Substitutions in a nanobody against a YhcH/YjgK/YiaL family protein

The target was a YhcH/YjgK/YiaL family protein from the Terrabacteria group.

Target sequence: MELVQYKDAVIARDIQHPALKKVVDYLKTHDVSQDEKGTHSVSDDFFYNVIEMETTDEEHRVWESHRDYYDVHVLFEGKERISYNFLSNMNLEDYVKEEDWQQMSGHSMFDIHFTPGAILLLDPNDAHKTGLKVDQAQDIRKIVFKVRL

Starting nanobody, numbered sequentially along the chain: QVQLVESGGGLVQPGGSLRLSCAASGFTSKHNRIVIMGWFRQAPGQGLEAVAAIRVVVGKTYYADSVKGRFTISRDNSKNTLYLQMNSLRAEDTAVYYCAAATEGYKWTVNNDYYWGQGTLVTVSS

Predicted starting complex, target first:
Amino acid sequence: MELVQYKDAVIARDIQHPALKKVVDYLKTHDVSQDEKGTHSVSDDFFYNVIEMETTDEEHRVWESHRDYYDVHVLFEGKERISYNFLSNMNLEDYVKEEDWQQMSGHSMFDIHFTPGAILLLDPNDAHKTGLKVDQAQDIRKIVFKVRL
Amino acid sequence: QVQLVESGGGLVQPGGSLRLSCAASGFTSKHNRIVIMGWFRQAPGQGLEAVAAIRVVVGKTYYADSVKGRFTISRDNSKNTLYLQMNSLRAEDTAVYYCAAATEGYKWTVNNDYYWGQGTLVTVSS
């Protein structure tokens, strides 16, 4: 997991993860803010999903992790709560290779109140539940970059 | 250009049957594969209601309590086509039925990010 502030194309010099650097470099040279909803392929190893949704209650979202790709979350509009825990603390279901997806159950270690101007990297050991409301349900627009391990 | 196209709606008497179809196209990238497909409905003056869904790979199904035992969801993987067999139809089943698909493993609830069809009207009336 790595969380950085991204404001006015300025980022802290301390980006450690190469996948996060790749996404930040992409954002500096490409304006993705107006891209259509859905999947945008950059290469076999790098793509992103433009997501427009309404945030909701815990019961309507699932805990998940991925094995083949890093997730890099960028929120453009609204507020999102993201619940986090270590994968080792979760009760795992079977990994579905075709979807690069594993569902699980458990409790949150902490929640991130995610807002525009932040970028969040999640790796295969980062269990997460996304799309949660902070206070009230609201519309959000976000991009999830997928970077192959 | 992802597209979902519903068909099979119409007028039917109570106790009758209809079969809805949804043809999916444009999911051609390895990065843009359908994970879950299903149906929502909207009765006049009501919000959207989840009806039924199927996970493409594992085959798990979801049904709303109001349709369990009457409706059956199925999918033809070779044609990328989703079906909803609706039996023992009631007046309360009157709604516009929307096909939806996601490329993520969502619960089948209205708040998630879906690709949507344009809808097909089902009217159950004597």

All structures and effects described here were predicted computationally, and none was confirmed by experiment.

1. The substitutions p.His31Arg + p.Lys107Trp made the modelled interaction much weaker. In the parent sequence, CDR1 His31 hydrogen-bonded to target Ser41 and the Asp44 backbone, while CDR3 Lys107 bonded to the target's Glu59 backbone. The variant could not be placed reliably; either larger side chain may have fitted poorly.

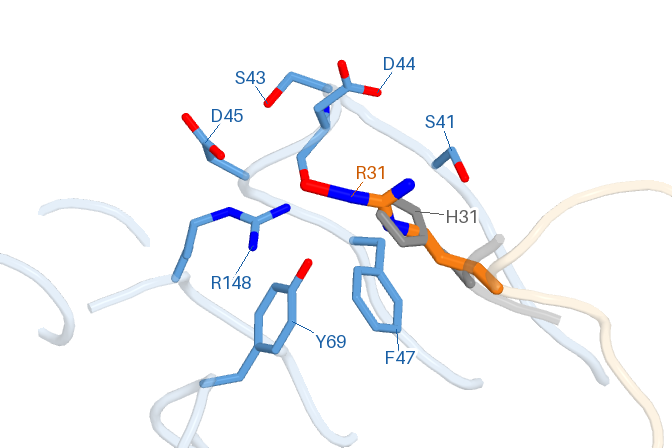
The p.His31Arg site, with the old side chain gray, the new one orange, and target residues including Ser41, Asp44 and Phe47 blue. Each close-up shows one of several predicted models, with close polar atoms joined by dashes; only those that persist from model to model count as bonds in the text.

2. Combining p.His31Arg + p.Gly105Asp + p.Asp113Asn was computed to be strongly unfavorable. No dependable binding arrangement emerged. Nanobody Arg31 was again a suspect, but neutralizing Asp113 also removed the charge behind its salt bridge to target Lys37.

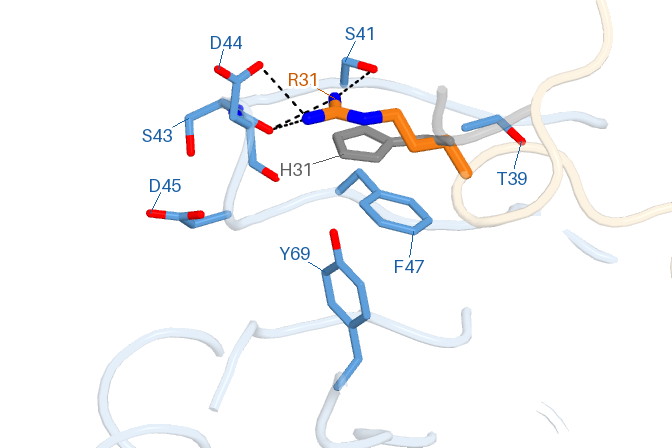
The p.His31Arg site near target Thr39, Ser41, Asp44 and Phe47.

3. With p.Asn32Gln + p.Val57Tyr + p.Asn112Gly, the modelled interaction got stronger, and the variant became the parent sequence. In CDR2, Tyr57 lay against target Glu98 and Glu99, where valine had touched Val96 and Glu98. Nanobody positions 32 and 112 lost their hydrogen bonds to target Thr39 and Arg61, respectively, but Ser29 gained one to target Ser41. Nanobody Glu104 also no longer lay close to target Glu64, possibly easing repulsion.

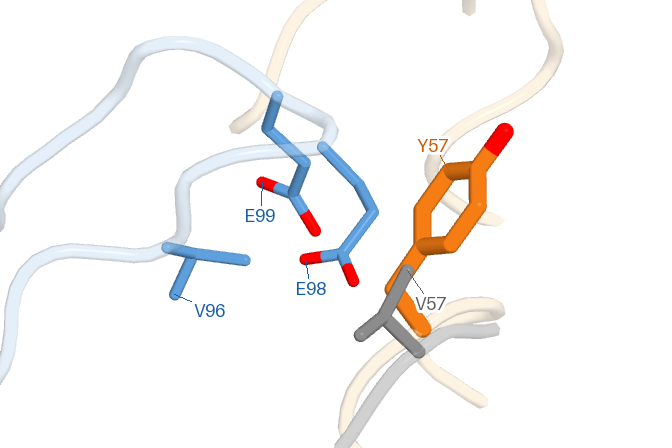
The p.Val57Tyr site beside target Val96, Glu98 and Glu99.

4. The set p.Tyr57Arg + p.Lys107Thr + p.Tyr114Phe greatly weakened the modelled interaction. Nanobody Arg57 lost contact with target Glu99 and formed no salt bridge despite its acidic surroundings. The shorter Thr107 bonded to the target backbone at His60 instead of Glu59. Nanobody Phe114 kept its backbone hydrogen bond to target Lys37, suggesting that the cost lay with the other substitutions.

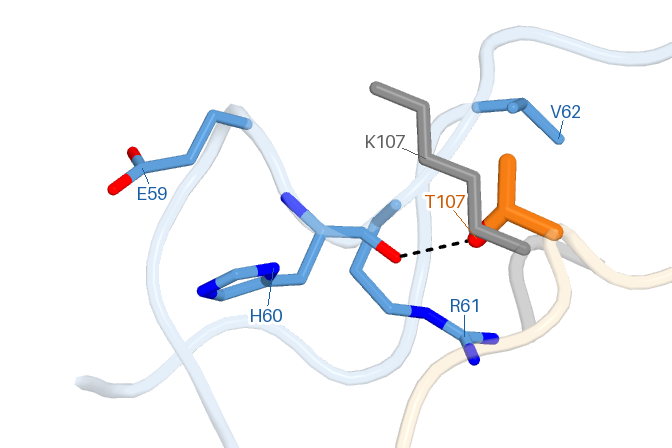
The p.Lys107Thr site with target Glu59, His60, Arg61 and Val62.

5. After p.Val35Ile + p.Tyr57Thr + p.Glu104Asn, the modelled interaction was essentially unchanged, and the parent sequence was retained. Nanobody Ile35 touched target Glu99 as valine had, while Thr57 traded contact with target Glu98 for a hydrogen bond to Glu99. Nanobody position 104 exchanged a hydrogen bond to target Asn49 for contact with Ile51. Gains and losses may have cancelled.

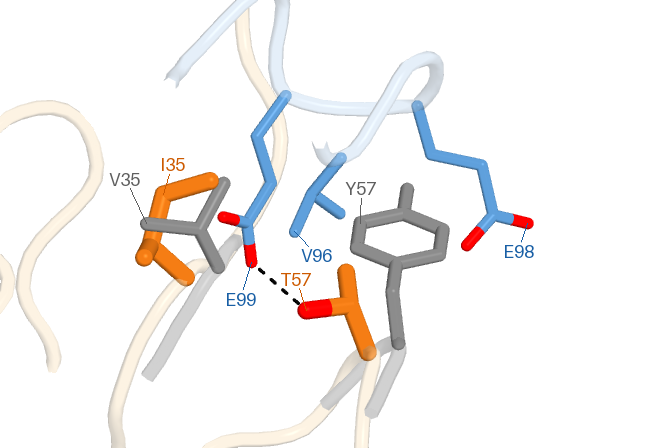
The p.Tyr57Thr + p.Val35Ile sites near target Val96, Glu98 and Glu99.

6. Introducing p.Gly105Lys + p.Tyr106Glu + p.Asp113Glu was computed to be highly unfavorable. Nanobody Tyr106 had rested against target Arg61, and Asp113 had paired with target Lys37. Lost aromatic surface, a longer acid or crowding at the former glycine could each have contributed, but the variant's placement was too uncertain to tell.

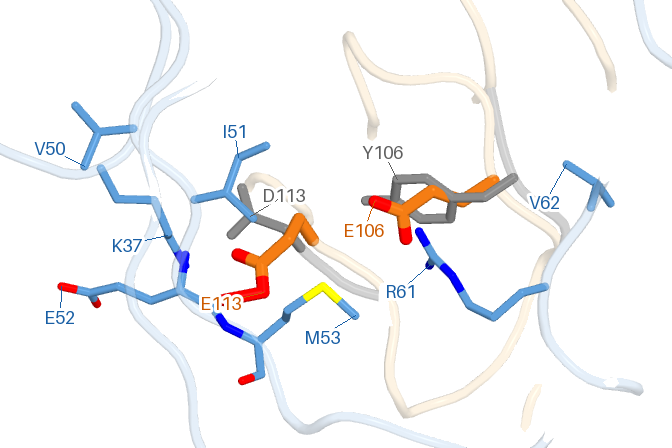
The p.Asp113Glu + p.Tyr106Glu sites with target Lys37, Ile51 and Arg61.

7. The pair p.Lys30Asp + p.Val35Tyr left the modelled interaction far weaker, with no trustworthy complex. Nanobody Lys30 had formed a salt bridge with target Asp44, which aspartate would probably repel. Tyrosine may also have been too bulky where nanobody Val35 met target Glu99.

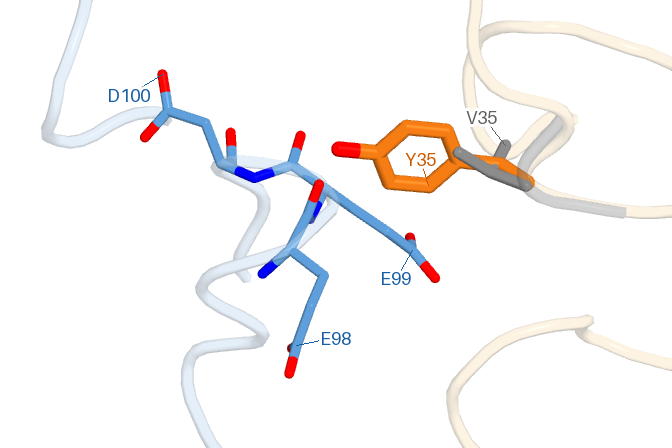
The p.Val35Tyr site, overlaid on the parent sequence's pose, near target Glu98, Glu99 and Asp100.

8. The single substitution p.Gly105Pro was computed to be favorable and was carried forward. Glycine had only grazed the target, whereas proline settled against target Glu99 and Trp101. Its ring probably supplied useful surface and stiffened CDR3. Nanobody Tyr106 gained a hydrogen bond to target Glu64, and Glu104 reached target Trp101. The gain came despite nanobody Glu104 again approaching target Glu64 and Asn111 losing its hydrogen bond to target Glu54.

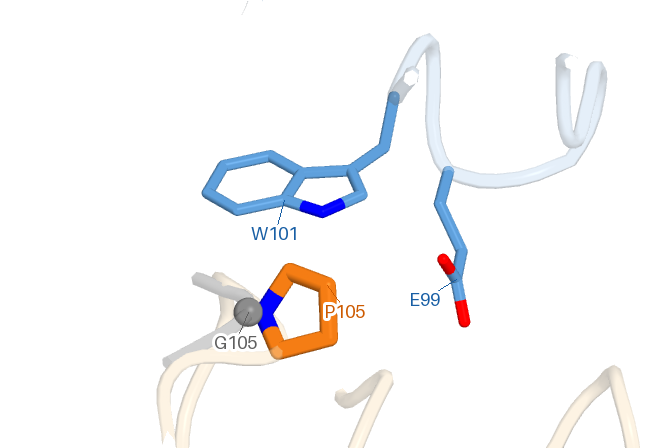
The p.Gly105Pro site beside target Glu99 and Trp101.

9. With p.Tyr57Glu + p.Asp113Tyr, the modelled interaction got much weaker. The resulting geometry was unreliable, but an acid at nanobody position 57 would have faced target Glu98, and tyrosine at 113 could not preserve the salt bridge to target Lys37.

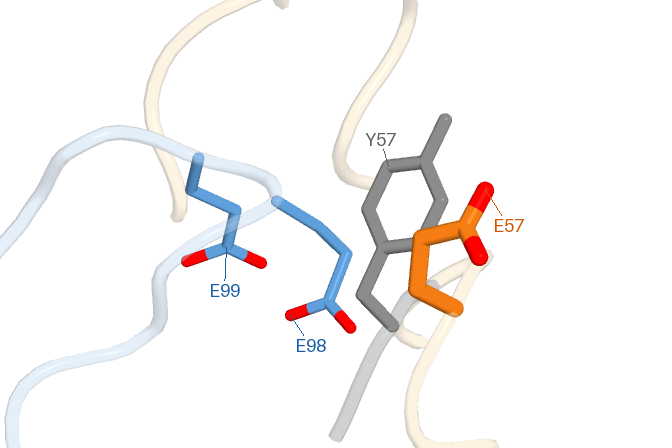
The p.Tyr57Glu site beside target Glu98 and Glu99.

10. The combination p.Arg55Ile + p.Val58Arg + p.Tyr114Trp was computed to be very unfavorable and gave no credible docking. Nanobody Arg55 had formed a salt bridge with target Glu99 and a hydrogen bond with Gln103, neither available to an isoleucine side chain. Arginine may also have suited the hydrophobic contact between nanobody Val58 and target Val96 poorly.

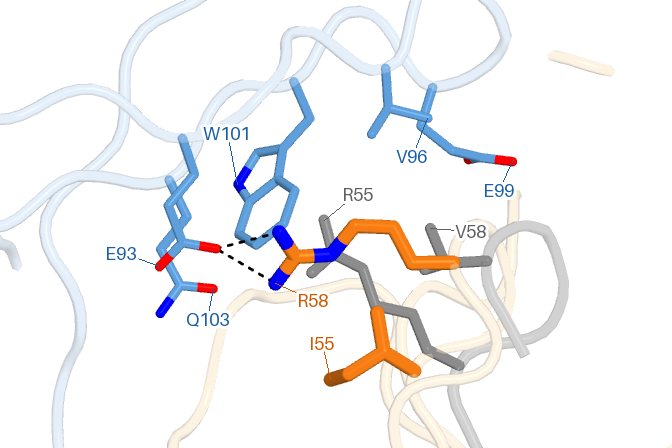
The p.Val58Arg + p.Arg55Ile sites with target Val96, Glu99 and Gln103.

11. Together, p.Lys30His + p.Ile36Ala + p.Asn111Gly strengthened the modelled interaction and entered the parent sequence. Nanobody Asn111 had hydrogen-bonded to target Thr56; glycine instead bonded backbone to backbone with target Glu54, and nanobody Asp113 gained a bond to the target's Glu52 backbone. Removing the side chain may have let CDR3 approach more closely. Nanobody His30 touched target Asp44 without the former salt bridge, while position 36 had no persistent target contact before or after.

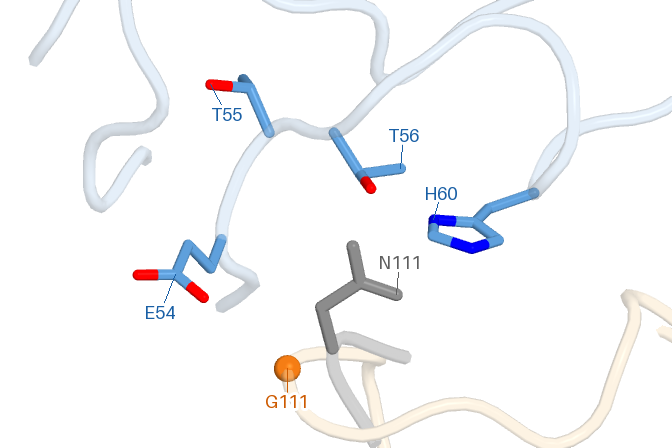
The p.Asn111Gly site near target Glu54, Thr56 and His60.

12. Following p.Arg33His + p.Gly111Gln + p.Tyr115Trp, the modelled interaction weakened sharply. Nanobody His33 lost arginine's hydrogen bond to the target's Glu98 backbone, and Gln111 touched target Glu54 and Thr56 without glycine's backbone bond. Nanobody Tyr106 also lost its hold on target Val62 and Glu64. Added contact between nanobody Trp115 and target Lys37 evidently did not compensate.

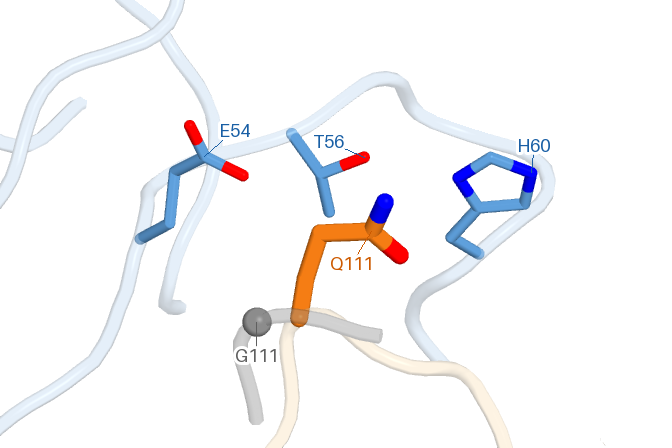
The p.Gly111Gln site with target Glu54, Thr56 and His60.

13. The pair p.Ser29Thr + p.Tyr115Ser was computed to be favorable and was kept. Nanobody Thr29 rested against target Ser41 instead of hydrogen-bonding to it, and Ser115 gave up tyrosine's contact with target Gly38. The nanobody's framework Gln1 now touched target Gly38 and bonded to the Thr39 backbone, perhaps using space vacated by the ring.

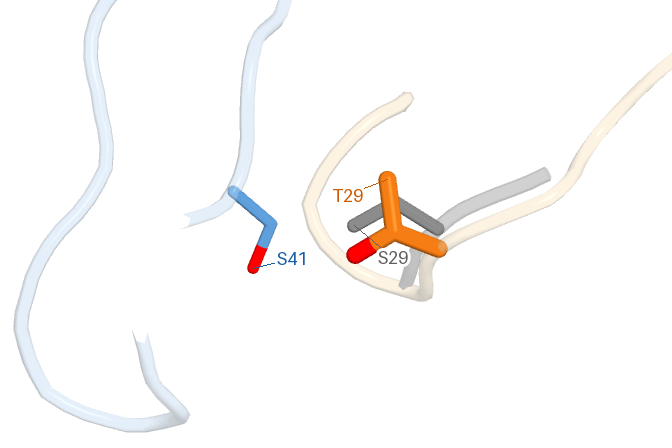
The p.Ser29Thr site beside target Ser41.

14. Applying p.Glu104Pro + p.Gly111Asn + p.Gly112Asp made the modelled interaction far weaker and left the nanobody's position unresolved. Its Glu104 had contacted target Trp101, and Gly111 had bonded to target Glu54. Because earlier parent sequences accommodated Asn111, the consecutive prolines or the new acid at 112 may have been more disruptive.

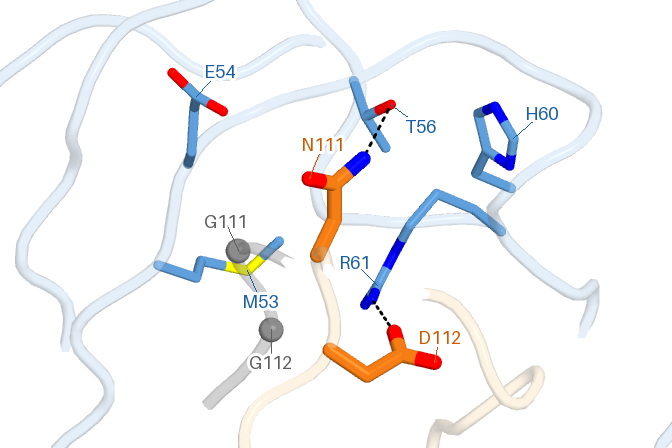
The p.Gly111Asn + p.Gly112Asp sites near target Met53, Glu54 and Arg61.

15. The set p.Arg55His + p.Tyr57Pro + p.Tyr106Phe was computed to be strongly unfavorable, yielding no reliable complex. Phenylalanine lacked the hydroxyl of nanobody Tyr106, a residue that had hydrogen-bonded to target Glu64 and Thr130. Histidine probably could not sustain nanobody Arg55's salt bridge to target Glu99, and proline may have distorted CDR2.

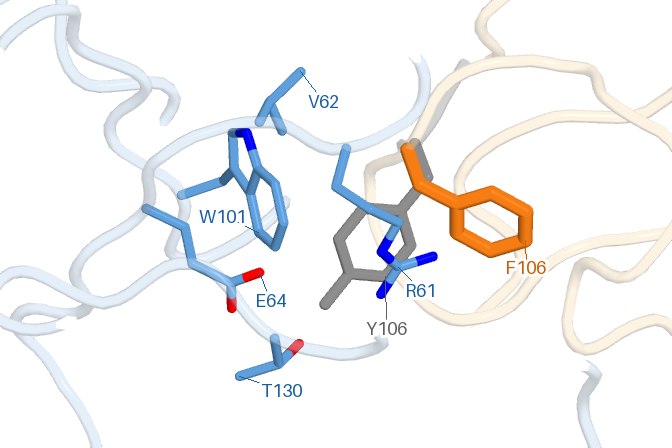
The p.Tyr106Phe site, overlaid on the parent sequence's pose, with target Glu64, Trp101 and Thr130.

16. With p.His30Asn + p.Tyr57Lys + p.Tyr114Glu, the modelled interaction became much weaker. Nanobody Asn30 lost contact with target Asp44, and Lys57, like arginine earlier, touched target Glu98 but not Glu99. Nanobody Glu114 retained the backbone bond to target Lys37, but Pro105 parted from target Glu99 and Tyr106 lost its bond to target Glu64, suggesting a disturbance that spread through CDR3.

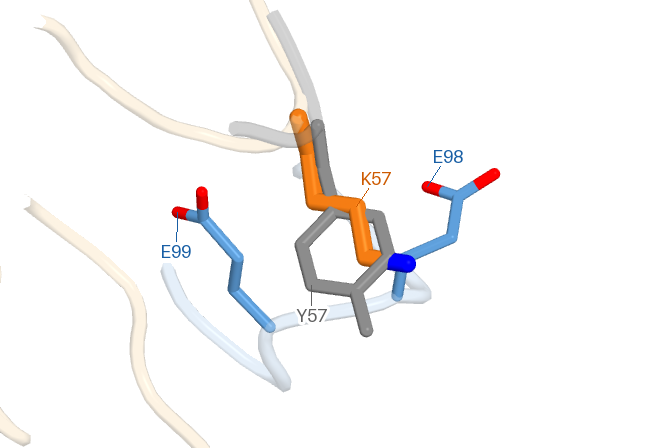
The p.Tyr57Lys site beside target Glu98 and Glu99.

The best design came from trial 13, and its modelled interaction was much stronger than that of the starting nanobody. It carried p.Ser29Thr + p.Lys30His + p.Asn32Gln + p.Ile36Ala + p.Val57Tyr + p.Gly105Pro + p.Asn111Gly + p.Asn112Gly + p.Tyr115Ser.

Final sequence: QVQLVESGGGLVQPGGSLRLSCAASGFTTHHQRIVAMGWFRQAPGQGLEAVAAIRVYVGKTYYADSVKGRFTISRDNSKNTLYLQMNSLRAEDTAVYYCAAATEPYKWTVGGDYSWGQGTLVTVSS

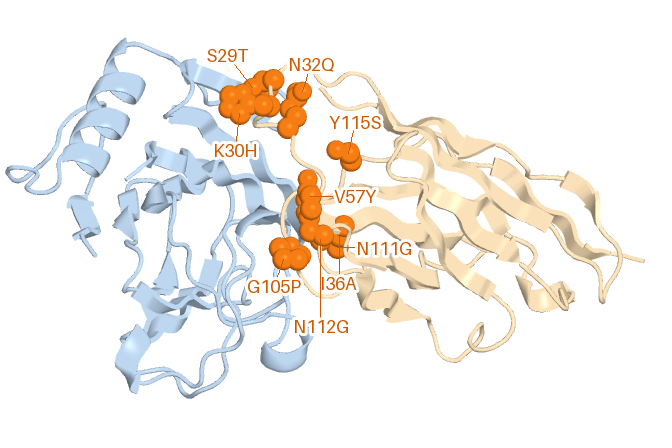
The final complex, with the target pale blue, the nanobody pale orange, and side chains that differ from the start as orange spheres.

Against this target, the predictions favored a CDR3 with Pro105 against target Trp101, Tyr106 hydrogen-bonding to target Glu64 and Thr130, Lys107 reaching the target's Glu59 backbone, and Asp113 paired with target Lys37. They also favored small nanobody residues at 111, 112 and 115. In the other loops, the preferred design kept His31 at target Ser41 and Asp44, and met the target's acidic Glu98 and Glu99 with Arg33, Arg55 and an uncharged Tyr57.

The predictions disfavored combinations that gave the nanobody arginine at 31, an acid at 30, a charge at 57 or 105, or a replacement for Arg55, Tyr106, Lys107 or Asp113. Only p.Gly105Pro was tested alone, so the other preferences remained inferences from grouped substitutions.